User: The target is a type II toxin-antitoxin system VapC family toxin from Cytophagales: MTLLIDTEILLWFQEDSSKLAPENKALLEDMANTVWVSQISLIEVAIKLKIGKLPGFSVNVSSIIAQTEADGFRILPLNNNHISAYDQLPLIADHRDPFDRLILATALHEGWPVMSSDHKFSWYPGLVNVIW

The starting binder is an antibody Fv: VH: QVQLVQSGAEVKKPGASVKVSCKASGYTSTPNVIHWVRQAPGQGLEWMGYINIDFGGIKYHQNFKDRVTMTRDTSISTAYMELSRLRSDDTAVYYCARVELIEGTPDLTIYWGQGTTVTVSS VL: DIVMSQSPSSLSASVGDRVTITCKSSQSLSKGDDPLIPLAWYQQKPGKSPKLLIYWASSLESGVPDRFSGSGSGTDFTLTISSLQPEDFATYYCQQLLIGWTFGQGTKLEIK

Backbone model:
């Protein structure tokens, strides 16, 4: 299958976190699957490293990018179609995080499921499928 | 306000194809993602997949991916579902459905088309 | 696929009765304390499209009588009709909307 992962899933995979359930880790390791990481996630990582919100990661963002590719994941460039899909994604309750919404908009446009542990990703039934 | 209007009933022979249309009318702020669901006589509901009319994103359920083709015509807000190599057990009512998310609230609704009866018989 | 199992498959009841229909999912539809659980209930009469009754497990669809209520979380969900009316005799389906769509096999509610 083809799937998009959110920022937290990427980081949990790289640090081999027990928060990533074995069945989801197996999906990410299966070479039959195409795993996409949005550039939006990489921007979020760069910001969090700069402001000290990733204490388990003592590397720079370029090392995380290199590991992403070494793990066999593909990096999806942000394009105008993903941005246009953001405009069409409804504002649901208090879900206003622009990075989360841009990841969801990307999945909406591409027609891919998103792997995420964030319950707010499940607020778009019938629009975006969520794996967790 | 949103209405989903489907094409009329079809009678087909085994091995043929059928193409069902679903026209979405009325204004909406939610993306036009059309789900296809079928119901064989006396049976439950079986999801077939979806197509986004606006962007063209498609998801097929694994059971149908080799026989179903979903297409769209954005200019008339219409989704199409074509099922090929028909068998007698494809006899069913085929529905389109659409989720509407209510902007600024956690509320939603789900609109259903009237259904299209497809009968496959020799 | 997330399997949805309904119980009972059929039920006979009289006008004015309280009726409970259950639905179980093969995996949790809940995440933490989030009340927005992607579980819906439908009523379907012969020859008609499904009619939405309940969304988010417990939210009542506009125009649906308040004798219908939904509850549950995790894997266990319930539709309750507090006092049956003649128009309530139909088939009822639960549905998950978390990953694709899957439906329960249905519960046929018949007049006794």
């Amino acid at each position: 299958m083809t799937l998009l992962i959110d920022t937290e899933i990427l980081l949990w995979f790289q640090e081999d976190s027990s928060k990533l359930a074995p069945e989801n880790k197996a999906l990410l390791e299966d070479m039959a699957n195409t795993v996409w990481v949005s550039q939006i996630s990489l921007i979020e990582v760069a910001i969090k490293l700069k402001i000290g919100k990733l204490p388990g990661f003592s590397v720079n963002v370029s090392s995380i990018i290199a590991q992403t590719e070494a793990d066999g994941f593909r990096i999806l460039p942000l394009n105008n179609n993903h941005i246009s899909a953001y405009d069409q994604l409804p504002l649901i309750a208090d879900h206003r995080d622009p990075f989360d919404r841009l990841i969801l908009a990307t999945a909406l446009h591409e027609g891919w499921p998103v792997m995420s542990s964030d319950h707010k990703f499940s607020w778009y039934p019938g629009l975006v499928n969520v794996i967790w | 306000q949103v209405q989903l209007v489907q094409s009329g009933a079809e009678v087909k022979k085994p091995g043929a194809s059928v193409k069902v249309s679903c026209k979405a009318s009325g204004y909406t702020s939610t993306p036009n993602v059309i789900h296809w669901v079928r119901q064989a006589p006396g049976q439950g509901l079986e999801w077939m997949g979806y197509i986004n009319i606006d962007f063209g994103g498609i998801k097929y359920h694994q059971n149908f991916k080799d026989r179903v083709t979903m297409t769209r015509d954005t200019s008339i807000s219409t989704a199409y579902m074509e099922l090929s190599r028909l068998r007698s057990d494809d006899t069913a009512v085929y529905y389109c459905a659409r989720v509407e998310l209510i902007e600024g609230t956690p509320d939603l609704t789900i609109y259903w088309g009237q259904g299209t009866t497809v009968t496959v018989s020799s | 696929d997330i399997v949805m199992s309904q119980s009972p498959s059929s039920l006979s009841a009289s006008v004015g009765d309280r009726v409970t229909i259950t639905c179980k999912s093969s995996q949790s539809l809940s995440k933490g304390d989030d009340p927005l659980i992607p579980l819906a209930w439908y009523q379907q009469k012969p020859g008609k499209s499904p009619k939405l009754l309940i969304y988010w497990a417990s939210s009542l669809e506009s125009g649906v009588p308040d004798r219908f209520s939904g509850s549950g979380s995790g894997t266990d969900f319930t539709l309750t009709i507090s006092s049956l009316q003649p128009e309530d005799f139909a088939t009822y389906y639960c549905q998950q909307l978390l990953i694709g769509w899957t439906f329960g096999q249905g519960t046929k509610l018949e007049i006794k």

Where do they meet?

Reply: All structures and binding effects here come from computer modelling, with nothing measured. Numbering runs sequentially along each chain, not by an antibody scheme.

Heavy-chain P31, F55, L101 and E103 cover a patch around target Q88, P90, L91 and L108. The light chain lies along the target's C-terminal stretch, including H119, W123 and V130. Both chains converge on the target's P125–L127 loop.

User: Where does heavy-chain G57L+T105V land relative to the start, our first incumbent?

Reply: Far below it, by prediction. Heavy-chain G57 in CDR-H2 grazes target H109, E110 and G111, while heavy-chain T105 in CDR-H3 skims target L91, I92 and A93. The edited design has no reliable placement. Leucine may crowd the site, but the two effects cannot be separated.

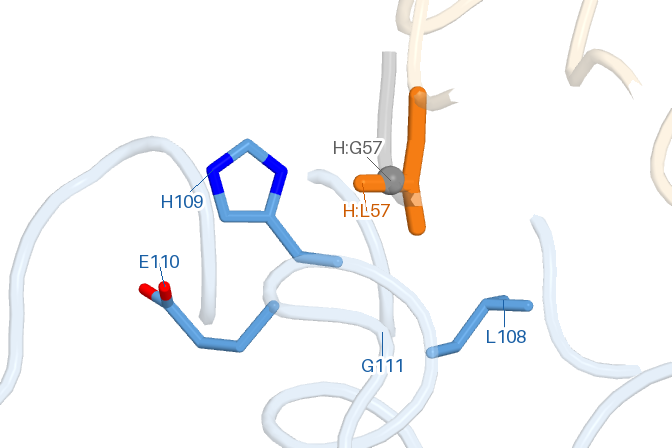
Heavy-chain G57L beside target L108, H109, E110 and G111, with the old residue gray, the new orange and the target blue. Dashes in these pictures mark polar contacts in a single prediction; the text goes by what most predictions agree on, which may be fewer bonds.

User: How does heavy-chain G57R alone change binding?

Reply: It sharply erodes predicted binding. Glycine's light touch on target H109–G111 gives way to an uncertain binding mode. A long, charged side chain probably fits poorly where there was none.

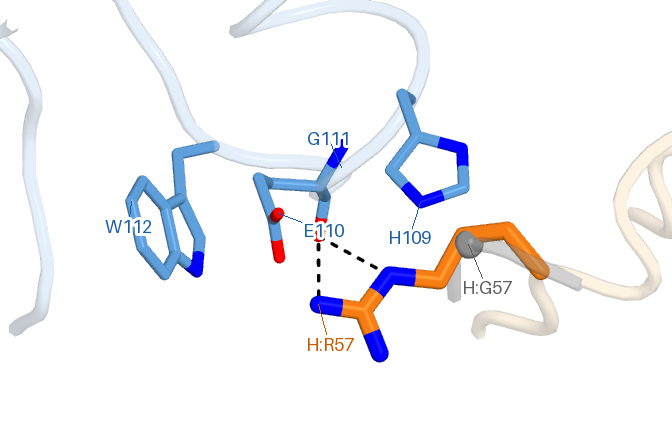
Heavy-chain G57R beside target H109, E110, G111 and W112.

User: Does heavy-chain V99I gain or lose affinity?

Reply: Neither, as modelled, so the incumbent stays. This CDR-H3 valine rests against target P125 and G126. Isoleucine, one carbon larger, also reaches target L127, without apparent benefit.

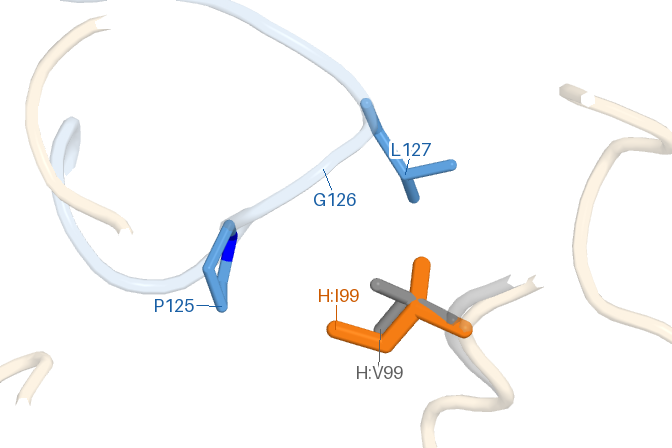
Heavy-chain V99I with target P125, G126 and L127.

User: Is heavy-chain E103W worth making?

Reply: Probably not; binding is predicted to fall steeply. The CDR-H3 glutamate lies against target P90 and L91 and hydrogen-bonds to the L91 backbone. With tryptophan, no dependable complex emerges. A bulky ring may be unable to reproduce that polar contact.

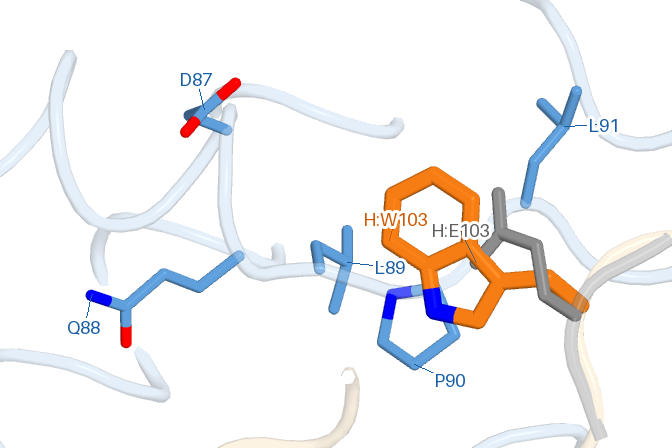
Heavy-chain E103W along target D87 through L91.

User: Is heavy-chain P31L neutral for binding?

Reply: No, it is predicted to be very detrimental. This CDR-H1 proline nestles among target Q88, P90 and L108, whereas the leucine design cannot be placed with confidence. Proline's compact ring plausibly both fits the surface and shapes the loop.

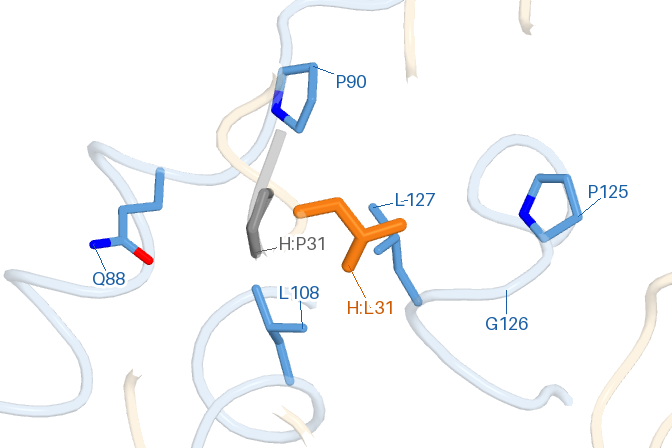
Heavy-chain P31L laid onto the earlier design's pose, near target Q88, P90, L108 and L127.

User: What would you anticipate from heavy-chain E100L?

Reply: An improvement in predicted binding, making this the incumbent. Neither residue at this CDR-H3 position touches the target steadily. Elsewhere, heavy-chain P31 gains contact with target L127, and light-chain K31 loses its hydrogen bond to the target S116 backbone. These contacts do not clearly explain the gain; removing a charge may help the loop indirectly.

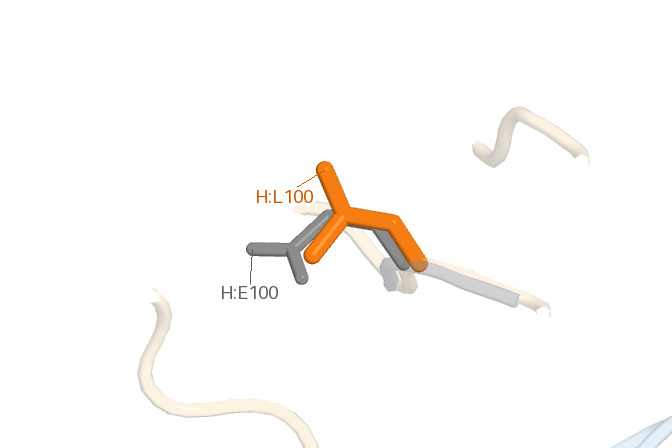
Heavy-chain E100L, with no target residue close enough to be drawn.

User: Where does light-chain L98Y land against that incumbent?

Reply: Below it in the predictions. The CDR-L3 leucine contacts target W132 and makes a backbone-to-backbone hydrogen bond with target V130. Tyrosine trades both for contact with target S122, and light-chain I99 also loses target V130. The larger ring seems to disturb the backbone pairing.

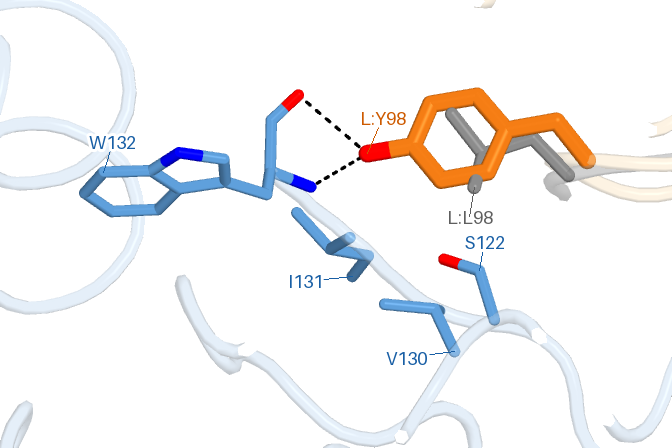
Light-chain L98Y with target S122, V130, I131 and W132.

User: Briefly, what does heavy-chain E103Y + light-chain S28D do?

Reply: It greatly weakens modelled binding. In the incumbent, the glutamate bonds to the target L91 backbone and the CDR-L1 serine brushes target W132; the new arrangement is uncertain. The result echoes the earlier aromatic edit at heavy-chain 103, though the aspartate could contribute.

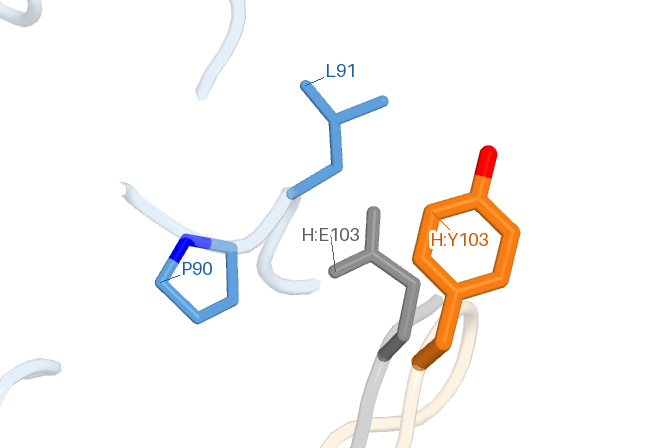
Heavy-chain E103Y beside target P90 and L91.

User: Is affinity gained or lost with light-chain D34S?

Reply: A large loss is predicted. This CDR-L1 aspartate sits against target H119 and W123 and hydrogen-bonds to the latter. The serine design yields no trustworthy pose. Serine may be too short to span those contacts.

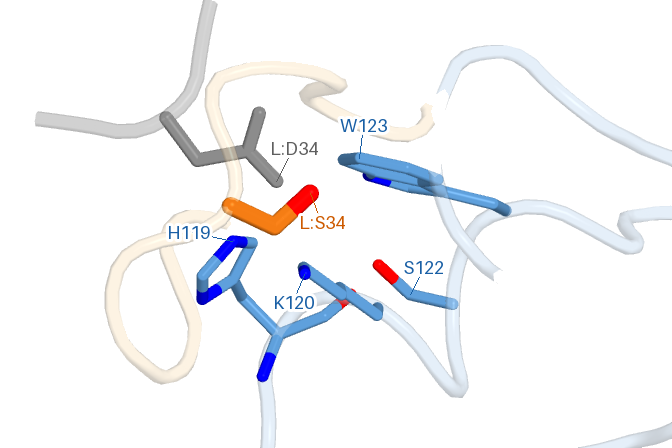
Light-chain D34S laid onto the earlier design's pose, near target H119, K120, S122 and W123.

User: I'm considering heavy-chain L108H + light-chain D34Y. Worth it?

Reply: Probably not; binding is expected to fall. In CDR-H3, histidine presses on target P125, which leucine only skims, and heavy-chain P106 reaches target W123. Tyrosine keeps the contact with target H119 and the hydrogen bond to target W123, but loses the close fit against that tryptophan. Heavy-chain P31 also loses target Q88 and L127, and heavy-chain E103 its bond to target L91. Those losses may outweigh the gains, but neither edit can be singled out.

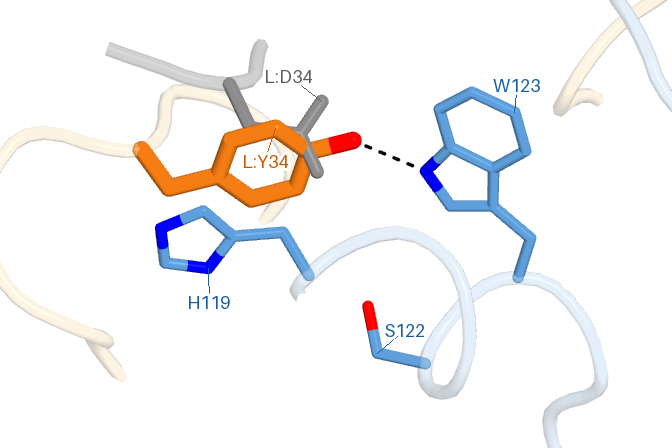
Light-chain D34Y with target H119, S122 and W123.

User: Is heavy-chain F55Y + light-chain L36I a neutral change?

Reply: No, it is computed to be strongly detrimental. The CDR-H2 phenylalanine fits among target A85, Q88, L108 and H109, and the CDR-L1 leucine leans on target W123. The edited Fv has no convincing placement. Burying a hydroxyl or moving a side-chain branch could each spoil a close fit.

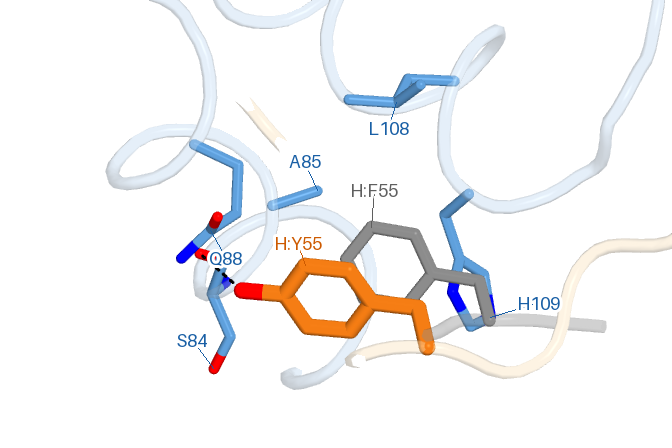
Heavy-chain F55Y among target S84, A85, Q88, L108 and H109.

User: What outcome do you expect from heavy-chain Y50V?

Reply: A large decline in predicted binding. The incumbent's CDR-H2 tyrosine hydrogen-bonds to the target G111 backbone; valine, short and nonpolar, makes no lasting contact. Light-chain L97 and I99 gain contacts around target G126, while heavy-chain T30, heavy-chain V99 and light-chain K31 lose target L127, G126 and H119, respectively. The tyrosine may therefore help seat the whole Fv.

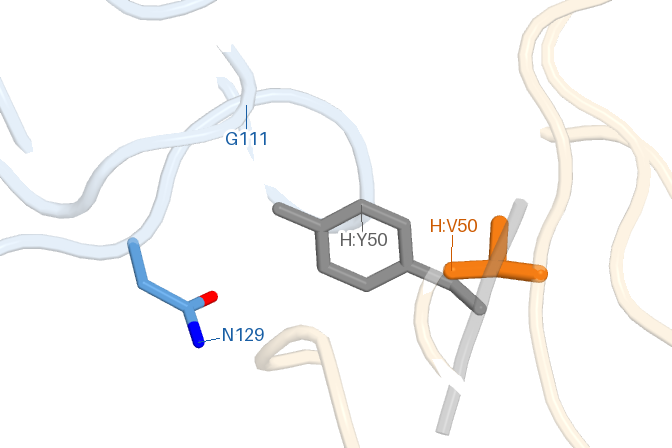
Heavy-chain Y50V with target G111 and N129.

User: Where does light-chain I99H land relative to the incumbent?

Reply: Above it, by prediction, so the edit joins heavy-chain E100L. The CDR-L3 isoleucine contacts target N129, V130 and I131. Histidine keeps target N129 and I131, reaches P113 and hydrogen-bonds to the V130 backbone. Its polar ring probably suits this exposed backbone. In addition, heavy-chain L101 meets target P125, light-chain L98 settles against target V130, and the light-chain S28 backbone bonds to target W132.

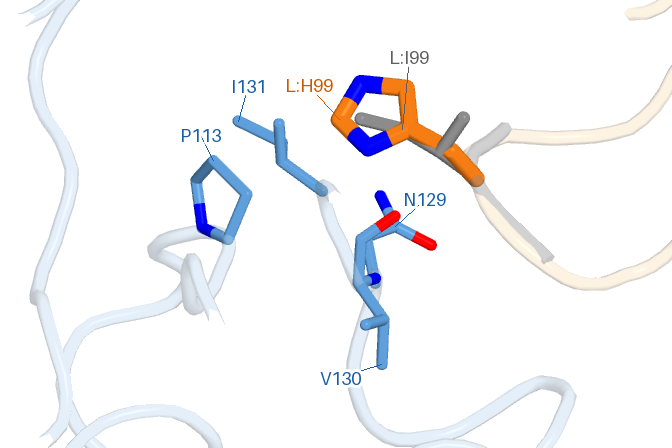
Light-chain I99H with target P113, N129, V130 and I131.

User: How does light-chain L98D affect binding?

Reply: It erodes modelled binding. Aspartate retains the backbone bond with target V130 and bonds to target S122, as light-chain K31 now does, but gives up leucine's nonpolar contact with target V130 and W132. The newly gained contacts of heavy-chain L101 and light-chain S28 vanish, and light-chain K31 leaves target S117. Extra hydrogen bonds apparently cannot replace the hydrophobic fit.

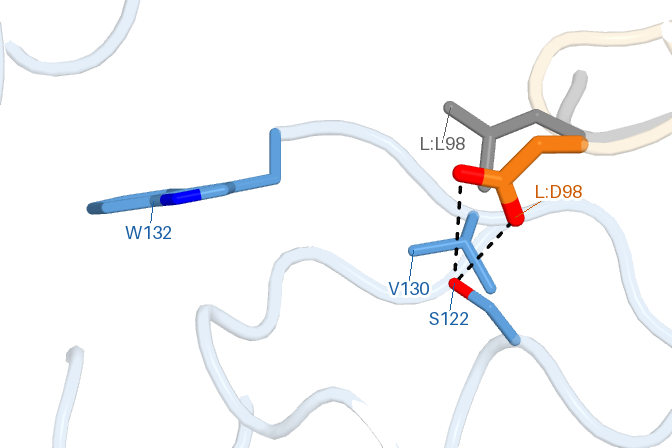
Light-chain L98D with target S122, V130 and W132.

User: Does light-chain L98V lose or gain affinity?

Reply: It loses predicted affinity. Valine keeps the backbone bond and the contact with target W132, but no longer rests against target V130. The same heavy-chain L101 and light-chain S28 contacts disappear. Leucine's length seems to matter along with its hydrophobicity.

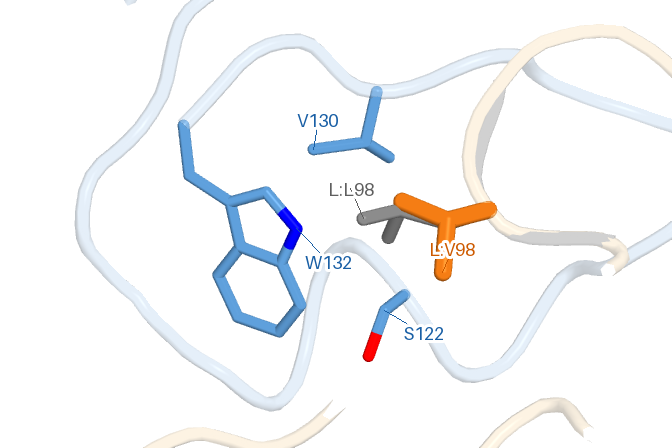
Light-chain L98V with target S122, V130 and W132.

User: Would heavy-chain G57A + light-chain S28L be worthwhile?

Reply: Probably, yes. A gain in binding is predicted, and both edits enter the incumbent. Glycine grazes target H109 and G111; alanine extends that faint contact to target L108 and E110, suggesting room for a methyl group. Leucine preserves serine's backbone hydrogen bond to target W132. Such small differences do not explain the gain, and neither edit can be credited alone.

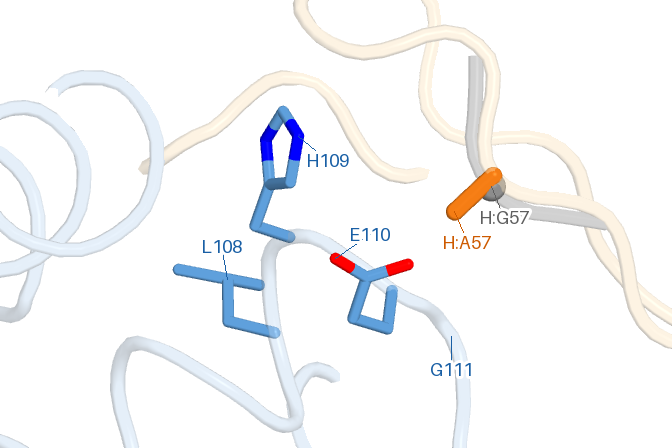
Heavy-chain G57A beside target L108, H109, E110 and G111.

User: Is light-chain W101H neutral as far as binding goes?

Reply: No, it is predicted to be highly detrimental. The CDR-L3 tryptophan only brushes target G126. Histidine bonds to target N129, and light-chain P38 meets target S122, but the hydrogen bonds from light-chain H99 to target V130 and light-chain G100 to target N129 are lost. Tryptophan may brace the loop for those bonds.

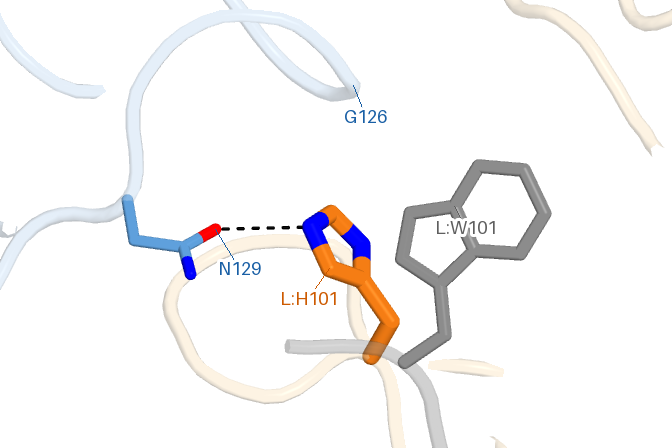
Light-chain W101H with target G126 and N129.

User: Which design is best overall?

Reply: The one carrying heavy-chain G57A+E100L and light-chain S28L+I99H. It is predicted to bind far better than the start, with a confidently modelled interface.

Its sequence is: VH: QVQLVQSGAEVKKPGASVKVSCKASGYTSTPNVIHWVRQAPGQGLEWMGYINIDFGAIKYHQNFKDRVTMTRDTSISTAYMELSRLRSDDTAVYYCARVLLIEGTPDLTIYWGQGTTVTVSS VL: DIVMSQSPSSLSASVGDRVTITCKSSQLLSKGDDPLIPLAWYQQKPGKSPKLLIYWASSLESGVPDRFSGSGSGTDFTLTISSLQPEDFATYYCQQLLHGWTFGQGTKLEIK

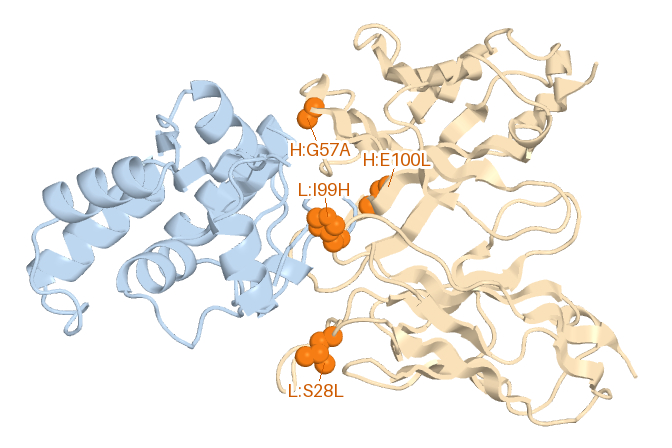
The whole final complex, with the target pale blue, the binder pale orange and side chains that differ from the start as orange spheres.

User: What does this target want from a binder?

Reply: The predictions favor closely fitted nonpolar side chains combined with hydrogen bonds to the target's exposed backbone. Heavy-chain P31, F55 and L101 cover the patch around target P90 and L108, while heavy-chain H35, Y50 and E103 bond to the backbone of target G126, G111 and L91, respectively. Leucine is preferred over glutamate at heavy-chain 100, and valine or isoleucine serves at 99. Heavy-chain 57 is best kept small, with alanine favored alongside light-chain L28.

On the light chain, the predictions favor aspartate at 34 against target H119 and W123, leucine at 98 against target V130 and W132, histidine at 99 to bond with the target backbone, and tryptophan at 101, probably as loop support.

They argue against bulk at heavy-chain 57, aromatics at heavy-chain 103, leucine for heavy-chain P31, and shrinking heavy-chain Y50 or light-chain D34, L98 or W101. They also disfavor adding a polar contact at the cost of the existing hydrophobic fit or backbone hydrogen bonds.